# Design review: a nanobody against a DUF86 domain-containing protein

The target was a DUF86 domain-containing protein from Nitrososphaerota, possibly a single domain of it.

Target sequence: MVNKDVDILFALYDIYDRNRDSILWFLEEFSANSYEEYKQKYHGVSKDRSHFIRVCGFFELSGTLIKRRLIHSDIYFDVFNPNPFWQKAKPIVDGMRHTRPYIYENFELLNEIKLKWSRKRTKNKK

Starting nanobody: QVQLVESGGGLVQPGGSLRLSCVASGFTFSSGIPTVMGWFRQAPGKEREGLSRIIVGGGGATSYSDSVKGRFTISRDNAKNTVYLQMNSLKPEDTAVYYCARMRRSSFNAASADYWGQGTQVTVSS

Predicted structure:
């Protein structure tokens, strides 16, 4: 394990903890199944919209770092799991992409890498 | 209420070993939300200095200050909600009050912690 990867991991933790209220809101309170429902429930410039943006932004950053090989997948996924967040975000992001086709593409990529990473670990353990 | 309770301090001869424990309550290490725990110490007349840190969720990534690297090992037992500091090859200059902390930021600065234990005295003397 290289020291640069550990330094980046702790920097990501600092960002994650700064957004802990948004993380908890996303997991425990967020409730929309489409972009139209999201727009109806959460007003444009609101605390709840900010929560959604901060969470998606954190995982978008994470996905960029993994894609650019600035942190190894093993050390990142030992700490952070994008899957439950992407499952909740996907219906909203699908709607956003009608006007912004590449929004959160690295968050989506991160989730896909995590799924492949999880399957490889299960296969290796038998 | 977050509480941290250290134990395992005492008097030891130079070259000896001690194992400190820190039992946390008011939150759980296995909540699925990454949390950084750390060990600090304060020698008489000196500022509190960070020694080691660990992300207690996931794989338990660790980092050490240069002053203790190679001699001290931080670990955790998530089932017991406990962090440990194994201290080997102890020197008189390791004499200090040792504190467990939960960290908001991951740097070794004491301002990075939001909760502290009461401390446990370690004295290294012949």
């Amino acid at each position: 394990m290289v020291n640069k990867d550990v330094d980046i991991l702790f920097a990501l933790y600092d960002i994650y903890d700064r957004n802990r209220d948004s993380i908890l809101w996303f997991l425990e309170e967020f409730s929309a199944n489409s972009y139209e429902e999201y727009k109806q429930k959460y007003h444009g410039v609101s605390k709840d919209r900010s929560h959604f943006i901060r969470v998606c932004g954190f995982f978008e950053l994470s996905g960029t770092l993994i894609k650019r090989r600035l942190i190894h997948s093993d050390i990142y996924f030992d700490v952070f799991n994008p899957n439950p967040f992407w499952q909740k975000a996907k219906p909203i992001v699908d709607g956003m992409r009608h006007t912004r086709p590449y929004i959160y593409e690295n968050f989506e990529l991160l989730n896909e890498i995590k799924l492949k990473w999880s399957r490889k670990r299960t296969k290796n353990k038998k | 209420q977050v509480q941290l309770v250290e134990s395992g301090g005492g008097l030891v001869q130079p070259g000896g070993s001690l194992r400190l424990s820190c039992v946390a309550s008011g939150f759980t290490f296995s909540s699925g939300i990454p949390t950084v725990m750390g060990w600090f110490r304060q020698a008489p007349g000196k500022e509190r200095e960070g020694l080691s840190r660990i992300i207690v969720g996931g794989g338990g990534a660790t980092s050490y200050s240069d002053s203790v690297k190679g001699r001290f090992t931080i670990s955790r037992d998530n089932a017991k909600n406990t962090v440990y500091l194994q201290m080997n090859s102890l020197k008189p200059e390791d004499t200090a009050v040792y504190y467990c902390a939960r960290m908001r930021r991951s740097s070794f600065n004491a301002a990075s912690a939001d909760y502290w234990g009461q401390g446990t005295q370690v004295t290294v003397s012949s």

The site was largely helical. It offered nonpolar and aromatic side chains (Val6, Leu9, Phe10, Tyr13, Tyr16, Ile23, Leu24, Val79 and the loop residue Phe80) among charged ones (Asp7, Asp14, Asp17, Arg20 and Asp78). Numbering is sequential along each chain and follows no antibody scheme.

In the starting nanobody, CDR1 lay against the target's aromatic residues, CDR2 met Leu9, Phe10, Asp78 and Val79, and CDR3 formed hydrogen bonds with Phe10, Tyr13 and Asp14. Each variant was built on the current lead and compared with it. All structures and binding outcomes were computational estimates, and none was measured.

## 1. G57H + S106N

This pair came out behind the starting design in the prediction. Ser106 in CDR3 had hydrogen-bonded to target Asp14 and the Phe10 backbone, while Gly57 in CDR2 only grazed Asp78. The variant could not be placed reliably. Asparagine may have disturbed the serine's bonds, but neither mutation was tested alone.

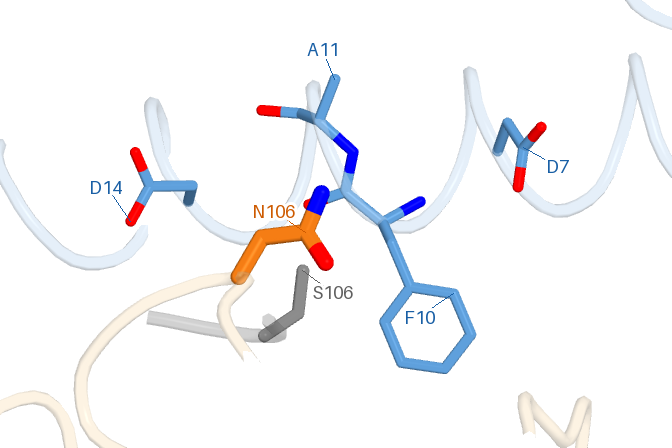
S106N near target Asp7, Phe10 and Asp14, with the old side chain gray, the new one orange and target residues blue. Each close-up shows one of several predicted models, with close polar atoms joined by dashes; the discussion ignores those that don't recur across predictions.

## 2. P34Y + A61K

A large predicted loss followed these mutations. Pro34 in CDR1 had nestled among target Tyr13, Tyr16, Val79 and Phe80, whereas Ala61 in CDR2 had made little contact. No dependable binding geometry emerged, though tyrosine plausibly crowded a space suited to proline's compact ring.

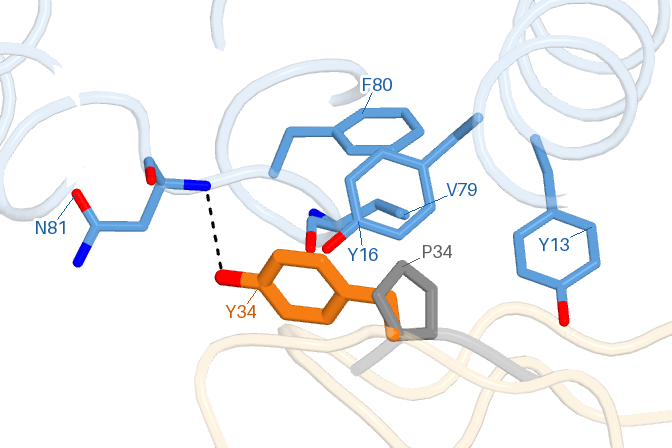
P34Y with target Tyr13, Tyr16, Val79 and Phe80.

## 3. R105W

Predicted affinity was lower with R105W. Arg105 in CDR3 had sat close to target Arg18, so removing its charge might have been expected to relieve repulsion. The tryptophan variant's placement was uncertain, and the contacts did not explain the loss.

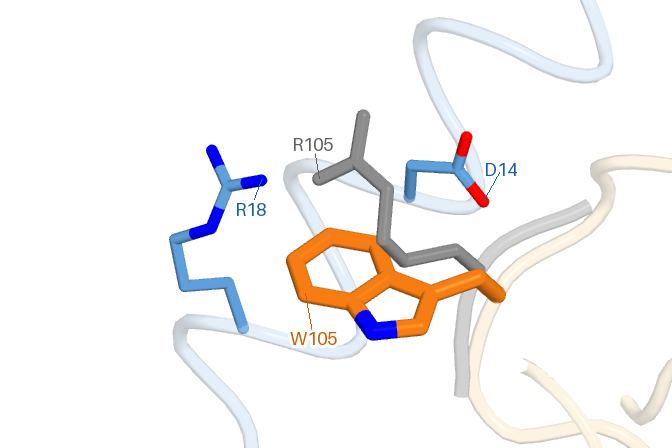
R105W with target Asp14 and Arg18.

## 4. I33W

The modelled interface improved greatly with I33W, and this variant became the current lead. Ile33 in CDR1 had packed only against target Tyr16. Tryptophan kept that contact, reached Arg20, Ile23 and Leu24, and hydrogen-bonded to Asp17.

The broad indole ring probably paid off by covering more of the helical surface. That apparently outweighed the loss of binder Pro34's contact with Phe80 and of two backbone hydrogen bonds, from Pro34 and Val36 to target Arg20 and Tyr13 respectively.

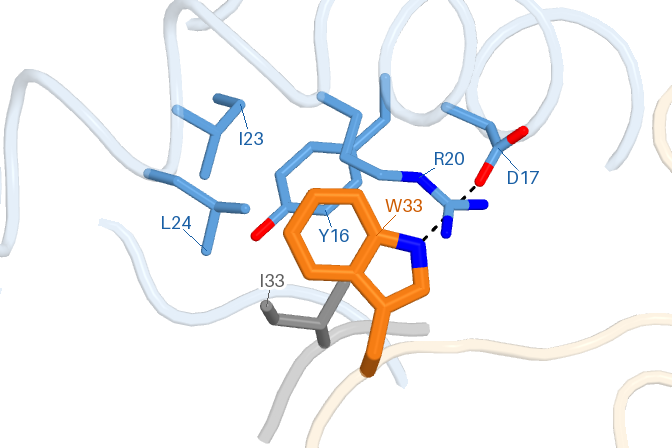
I33W with target Tyr16, Asp17, Arg20, Ile23 and Leu24.

## 5. V36M + I55Y

The calculation strongly disfavored this combination. Met36 in CDR1 retained valine's contacts with target Phe10 and Tyr13. In CDR2, Tyr55 kept Val79 and bonded to the Asp78 backbone, but gave up isoleucine's packing against Leu9 and Phe10.

Elsewhere, binder Trp33 lost its contacts with Asp17 and Arg20, and Arg53 lost the salt bridge it made to target Asp7 in the current lead. Tyrosine may have fitted the nonpolar patch poorly and shifted the binder, although methionine could have contributed.

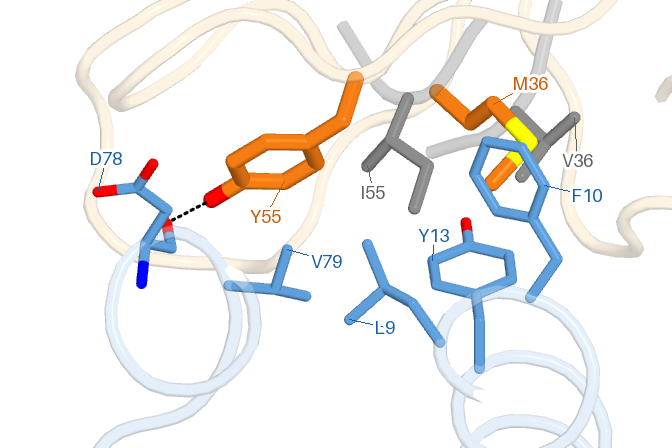
I55Y + V36M with target Leu9, Phe10, Tyr13, Asp78 and Val79.

## 6. P34W + I54L

This variant fell far behind in the prediction. Binder Pro34 had rested against target Tyr13, Tyr16 and Val79, while Ile54 in CDR2 just brushed Phe10. The new contacts could not be established, but a second loss involving an aromatic residue at position 34 suggested a need for proline's size or rigidity.

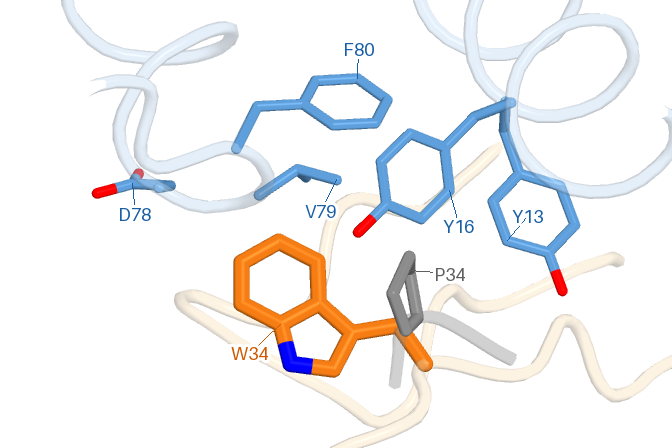
P34W with target Tyr13, Tyr16, Val79 and Phe80.

## 7. G59S + R105L

Predicted affinity dropped sharply with this pair. Both original residues had made only marginal contact in the current lead. Ser59 in CDR2 now packed against target Asp78 and hydrogen-bonded to it, and Leu105 in CDR3 lay against Asp14.

The added contacts did not account for the result. Possible costs were the loss of glycine's backbone freedom and the covering of a carboxylate by a nonpolar side chain.

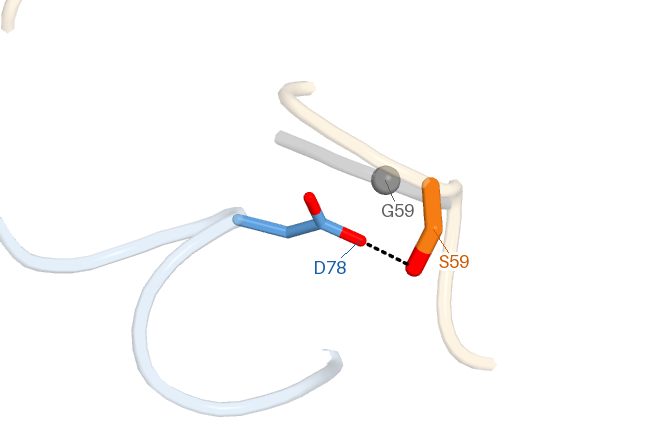
G59S with target Asp78.

## 8. R53Y + A61S

The modelled interface deteriorated severely with these mutations. Arg53 in CDR2 had both paired with target Asp7 and leaned on Phe10, while binder Ala61 scarcely reached Leu9 and Phe10. The variant had no trustworthy pose. Tyrosine cannot supply a salt bridge, which made it the likelier cause.

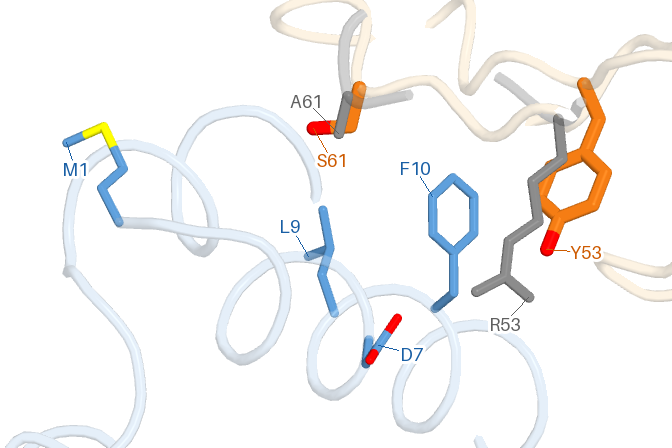
R53Y + A61S with target Asp7, Leu9 and Phe10.

## 9. R105S

R105S was disfavored by the calculation. Serine, like arginine, only skimmed target Asp14, and binder Val36 even regained its backbone hydrogen bond to Tyr13. The contacts left the loss unexplained. Since both a large and a small neutral replacement had fallen behind, arginine may have offered longer-range attraction to this acidic face.

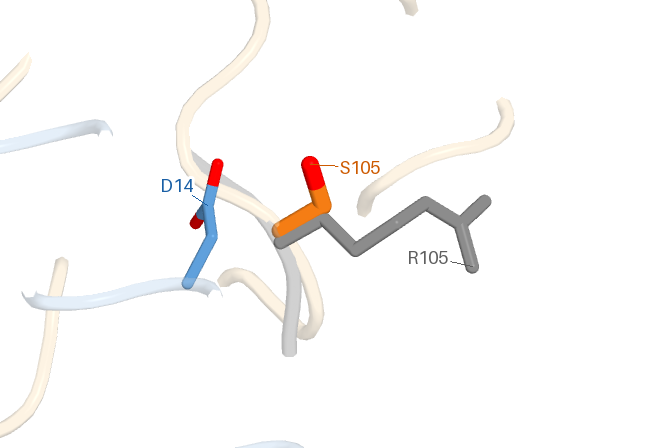
R105S with target Asp14.

## 10. W33R + R104I + R105K

Together these mutations produced a large predicted loss. Binder Trp33 had covered target Tyr16, Arg20, Ile23 and Leu24, whereas the two CDR3 arginines had touched the target lightly. The prediction settled on no clear arrangement. A positive charge near Arg20 and two nonpolar residues seemed a poor substitute for the indole, but the three effects were inseparable.

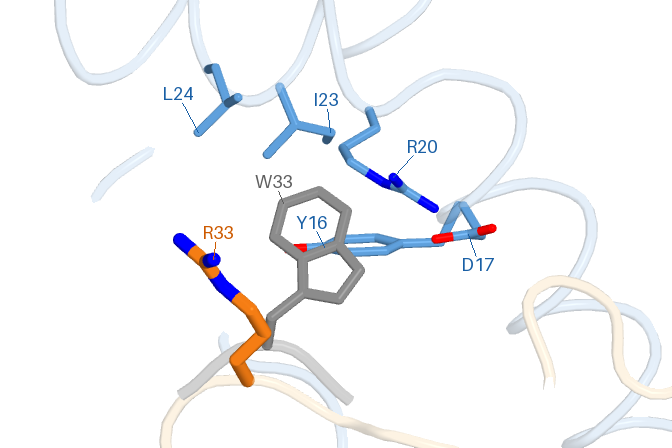
W33R with target Tyr16, Arg20, Ile23 and Leu24.

## 11. I55L + G57Q

This pair came out ahead in the prediction and was carried forward. In CDR2, Leu55 covered target Leu9, Phe10 and Val79 as isoleucine had. Gln57 lightly met Asp78 and Val79, where glycine had made no consistent contact.

Binder Ala61 gained packing against Val6, and the Arg104 backbone gained a hydrogen bond to Tyr13. Meanwhile, target Phe10 lost its contact with framework Ser63 and its backbone bond to Ser106. The benefit may have come from a small resettling of the interface, attributable to either mutation or both.

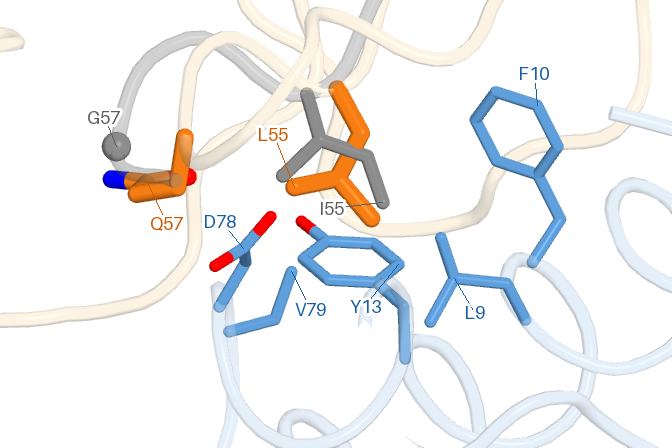
I55L + G57Q with target Leu9, Phe10, Asp78 and Val79.

## 12. T35F + S106T

Predicted affinity was much lower for this variant. Position 35 in CDR1 remained at the edge of target Tyr13. Thr106 in CDR3 kept serine's bonds to Asp14 and added packing against Tyr13 and Asp14.

However, the backbones of binder Met103 and Arg104 both lost their hydrogen bonds to Tyr13, and Trp33 exchanged packing against Leu24 for Asp17. Threonine's extra methyl group might have displaced CDR3, or phenylalanine might have reshaped CDR1.

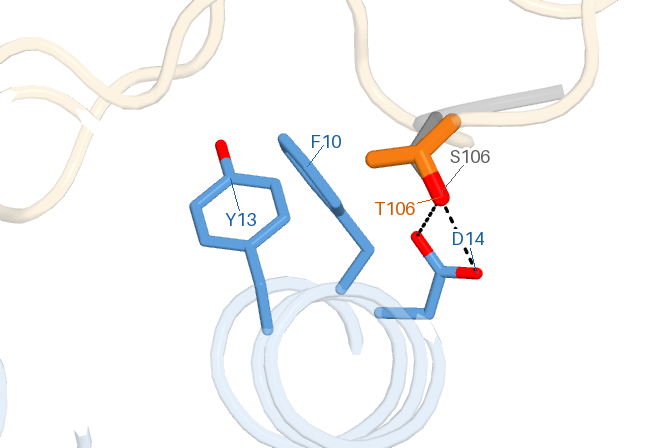
S106T with target Phe10, Tyr13 and Asp14.

## 13. T35I + L55I + F108L

These three mutations gave a predicted gain, making this variant the current lead. Binder Ile35 only grazed target Tyr13, as threonine had, and the restored Ile55 kept Leu9, Phe10 and Val79. Position 108 in CDR3 had no persistent target contact before or after.

Elsewhere, the binder's Gly59 backbone bonded to Asp78, and Ser106 recovered its bond to the Phe10 backbone. An indirect effect on loop shape was plausible, though no single mutation could be credited.

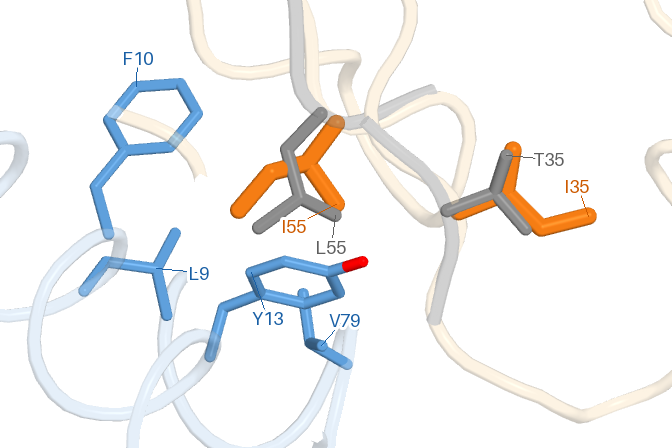
L55I + T35I with target Leu9, Phe10, Tyr13 and Val79.

## 14. R105L + S106R

This CDR3 pair was heavily disfavored by the calculation. Leu105 remained peripheral. Arg106 kept only the backbone hydrogen bond to target Asp14, losing serine's side-chain bonds and its packing against Phe10 and Tyr13.

The binder also lost Arg53's salt bridge and the backbone bonds from Gly59 and Arg104. Arginine was probably too long for the space that serine had occupied against the helix.

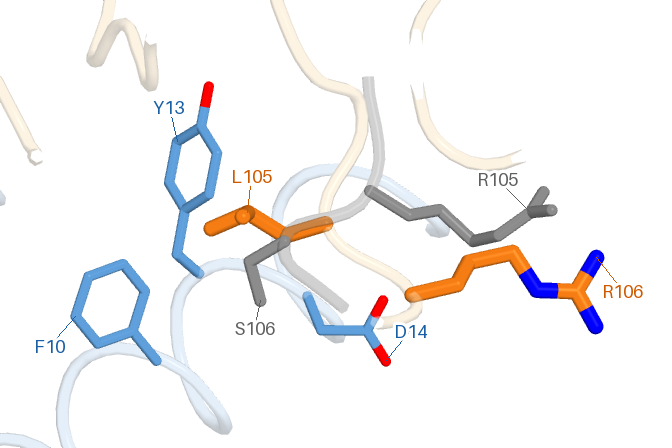
S106R + R105L with target Phe10, Tyr13 and Asp14, the old binder laid onto the new pose.

## 15. W33I + A61L

The prediction put this variant far behind the current lead. Binder Trp33 had packed against target Tyr16, Ile23 and Leu24, whereas isoleucine made only glancing contacts. Leu61 in CDR2 added Leu9 to alanine's contact with Val6, but Gly59 lost its bond to Asp78. Given the effect of I33W alone, removing the indole was the likely main cost.

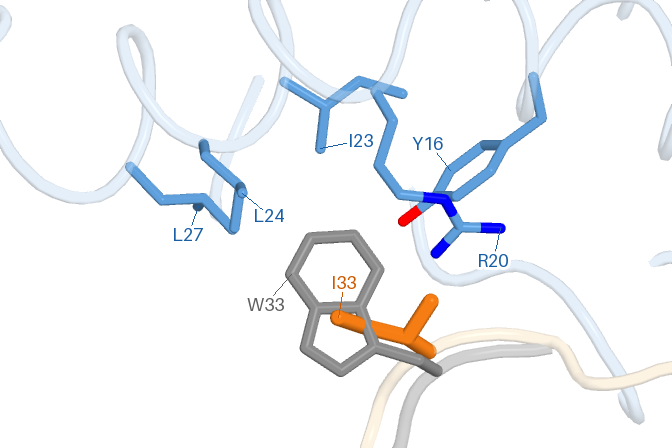
W33I with target Tyr16, Arg20, Ile23 and Leu24.

## 16. I54P

I54P caused a large predicted loss. Binder Ile54 had hardly touched target Phe10, so direct contact offered little explanation, and the variant could not be positioned with confidence. Proline restricts the backbone and lacks an amide hydrogen, so it may have distorted the segment carrying Arg53 and Ile55.

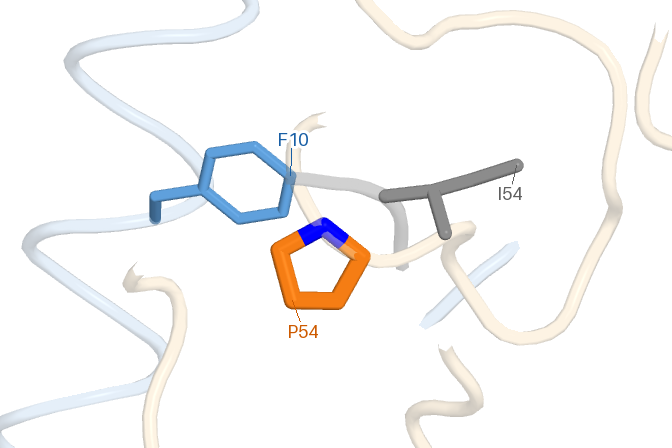
I54P with target Phe10.

## The best design and what the target wants

Variant 13 ranked highest, differing from the start by I33W + T35I + G57Q + F108L. Its predicted affinity was far higher than the starting design's, and its interface was modelled with confidence.

Final sequence: QVQLVESGGGLVQPGGSLRLSCVASGFTFSSGWPIVMGWFRQAPGKEREGLSRIIVQGGGATSYSDSVKGRFTISRDNAKNTVYLQMNSLKPEDTAVYYCARMRRSSLNAASADYWGQGTQVTVSS

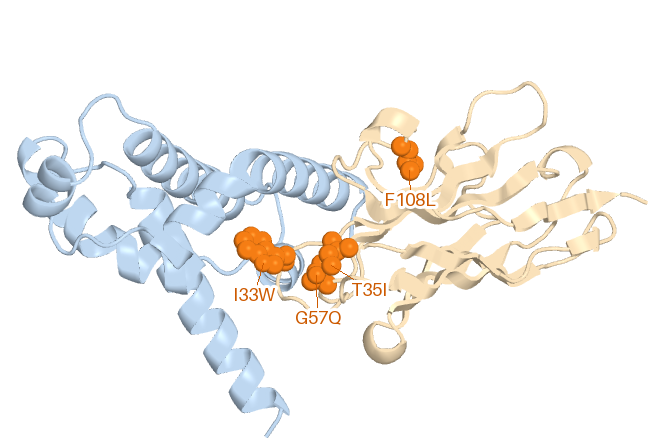
The whole final complex, with the target pale blue, the binder pale orange and side chains that differ from the start as orange spheres.

In CDR1, the predictions favored tryptophan at position 33 to cover target Tyr16, Ile23 and Leu24, the only gain traced to a single mutation. Beside it, compact Pro34 and Val36 fitted among the target's aromatic rings.

In CDR2, they favored Arg53 for pairing with target Asp7, and isoleucine or leucine at position 55 over Leu9, Phe10 and Val79. The small Gly59 and Ala61 met Asp78 and Val6. In CDR3, they favored a small hydroxyl-bearing Ser106 against target Phe10 and Asp14, and arginine at position 105. The backbones of binder Met103 and Arg104 bonded to Tyr13, and Arg104 also formed a salt bridge with Asp17. Binder Ile35, Gln57 and Leu108 were supported only in combinations.

The predictions argued against proline at binder position 54 and against replacing Trp33 or Arg105. With less certainty, because other mutations accompanied them, they also disfavored aromatic residues at positions 34, 53 and 55, and side chains larger than serine at 106.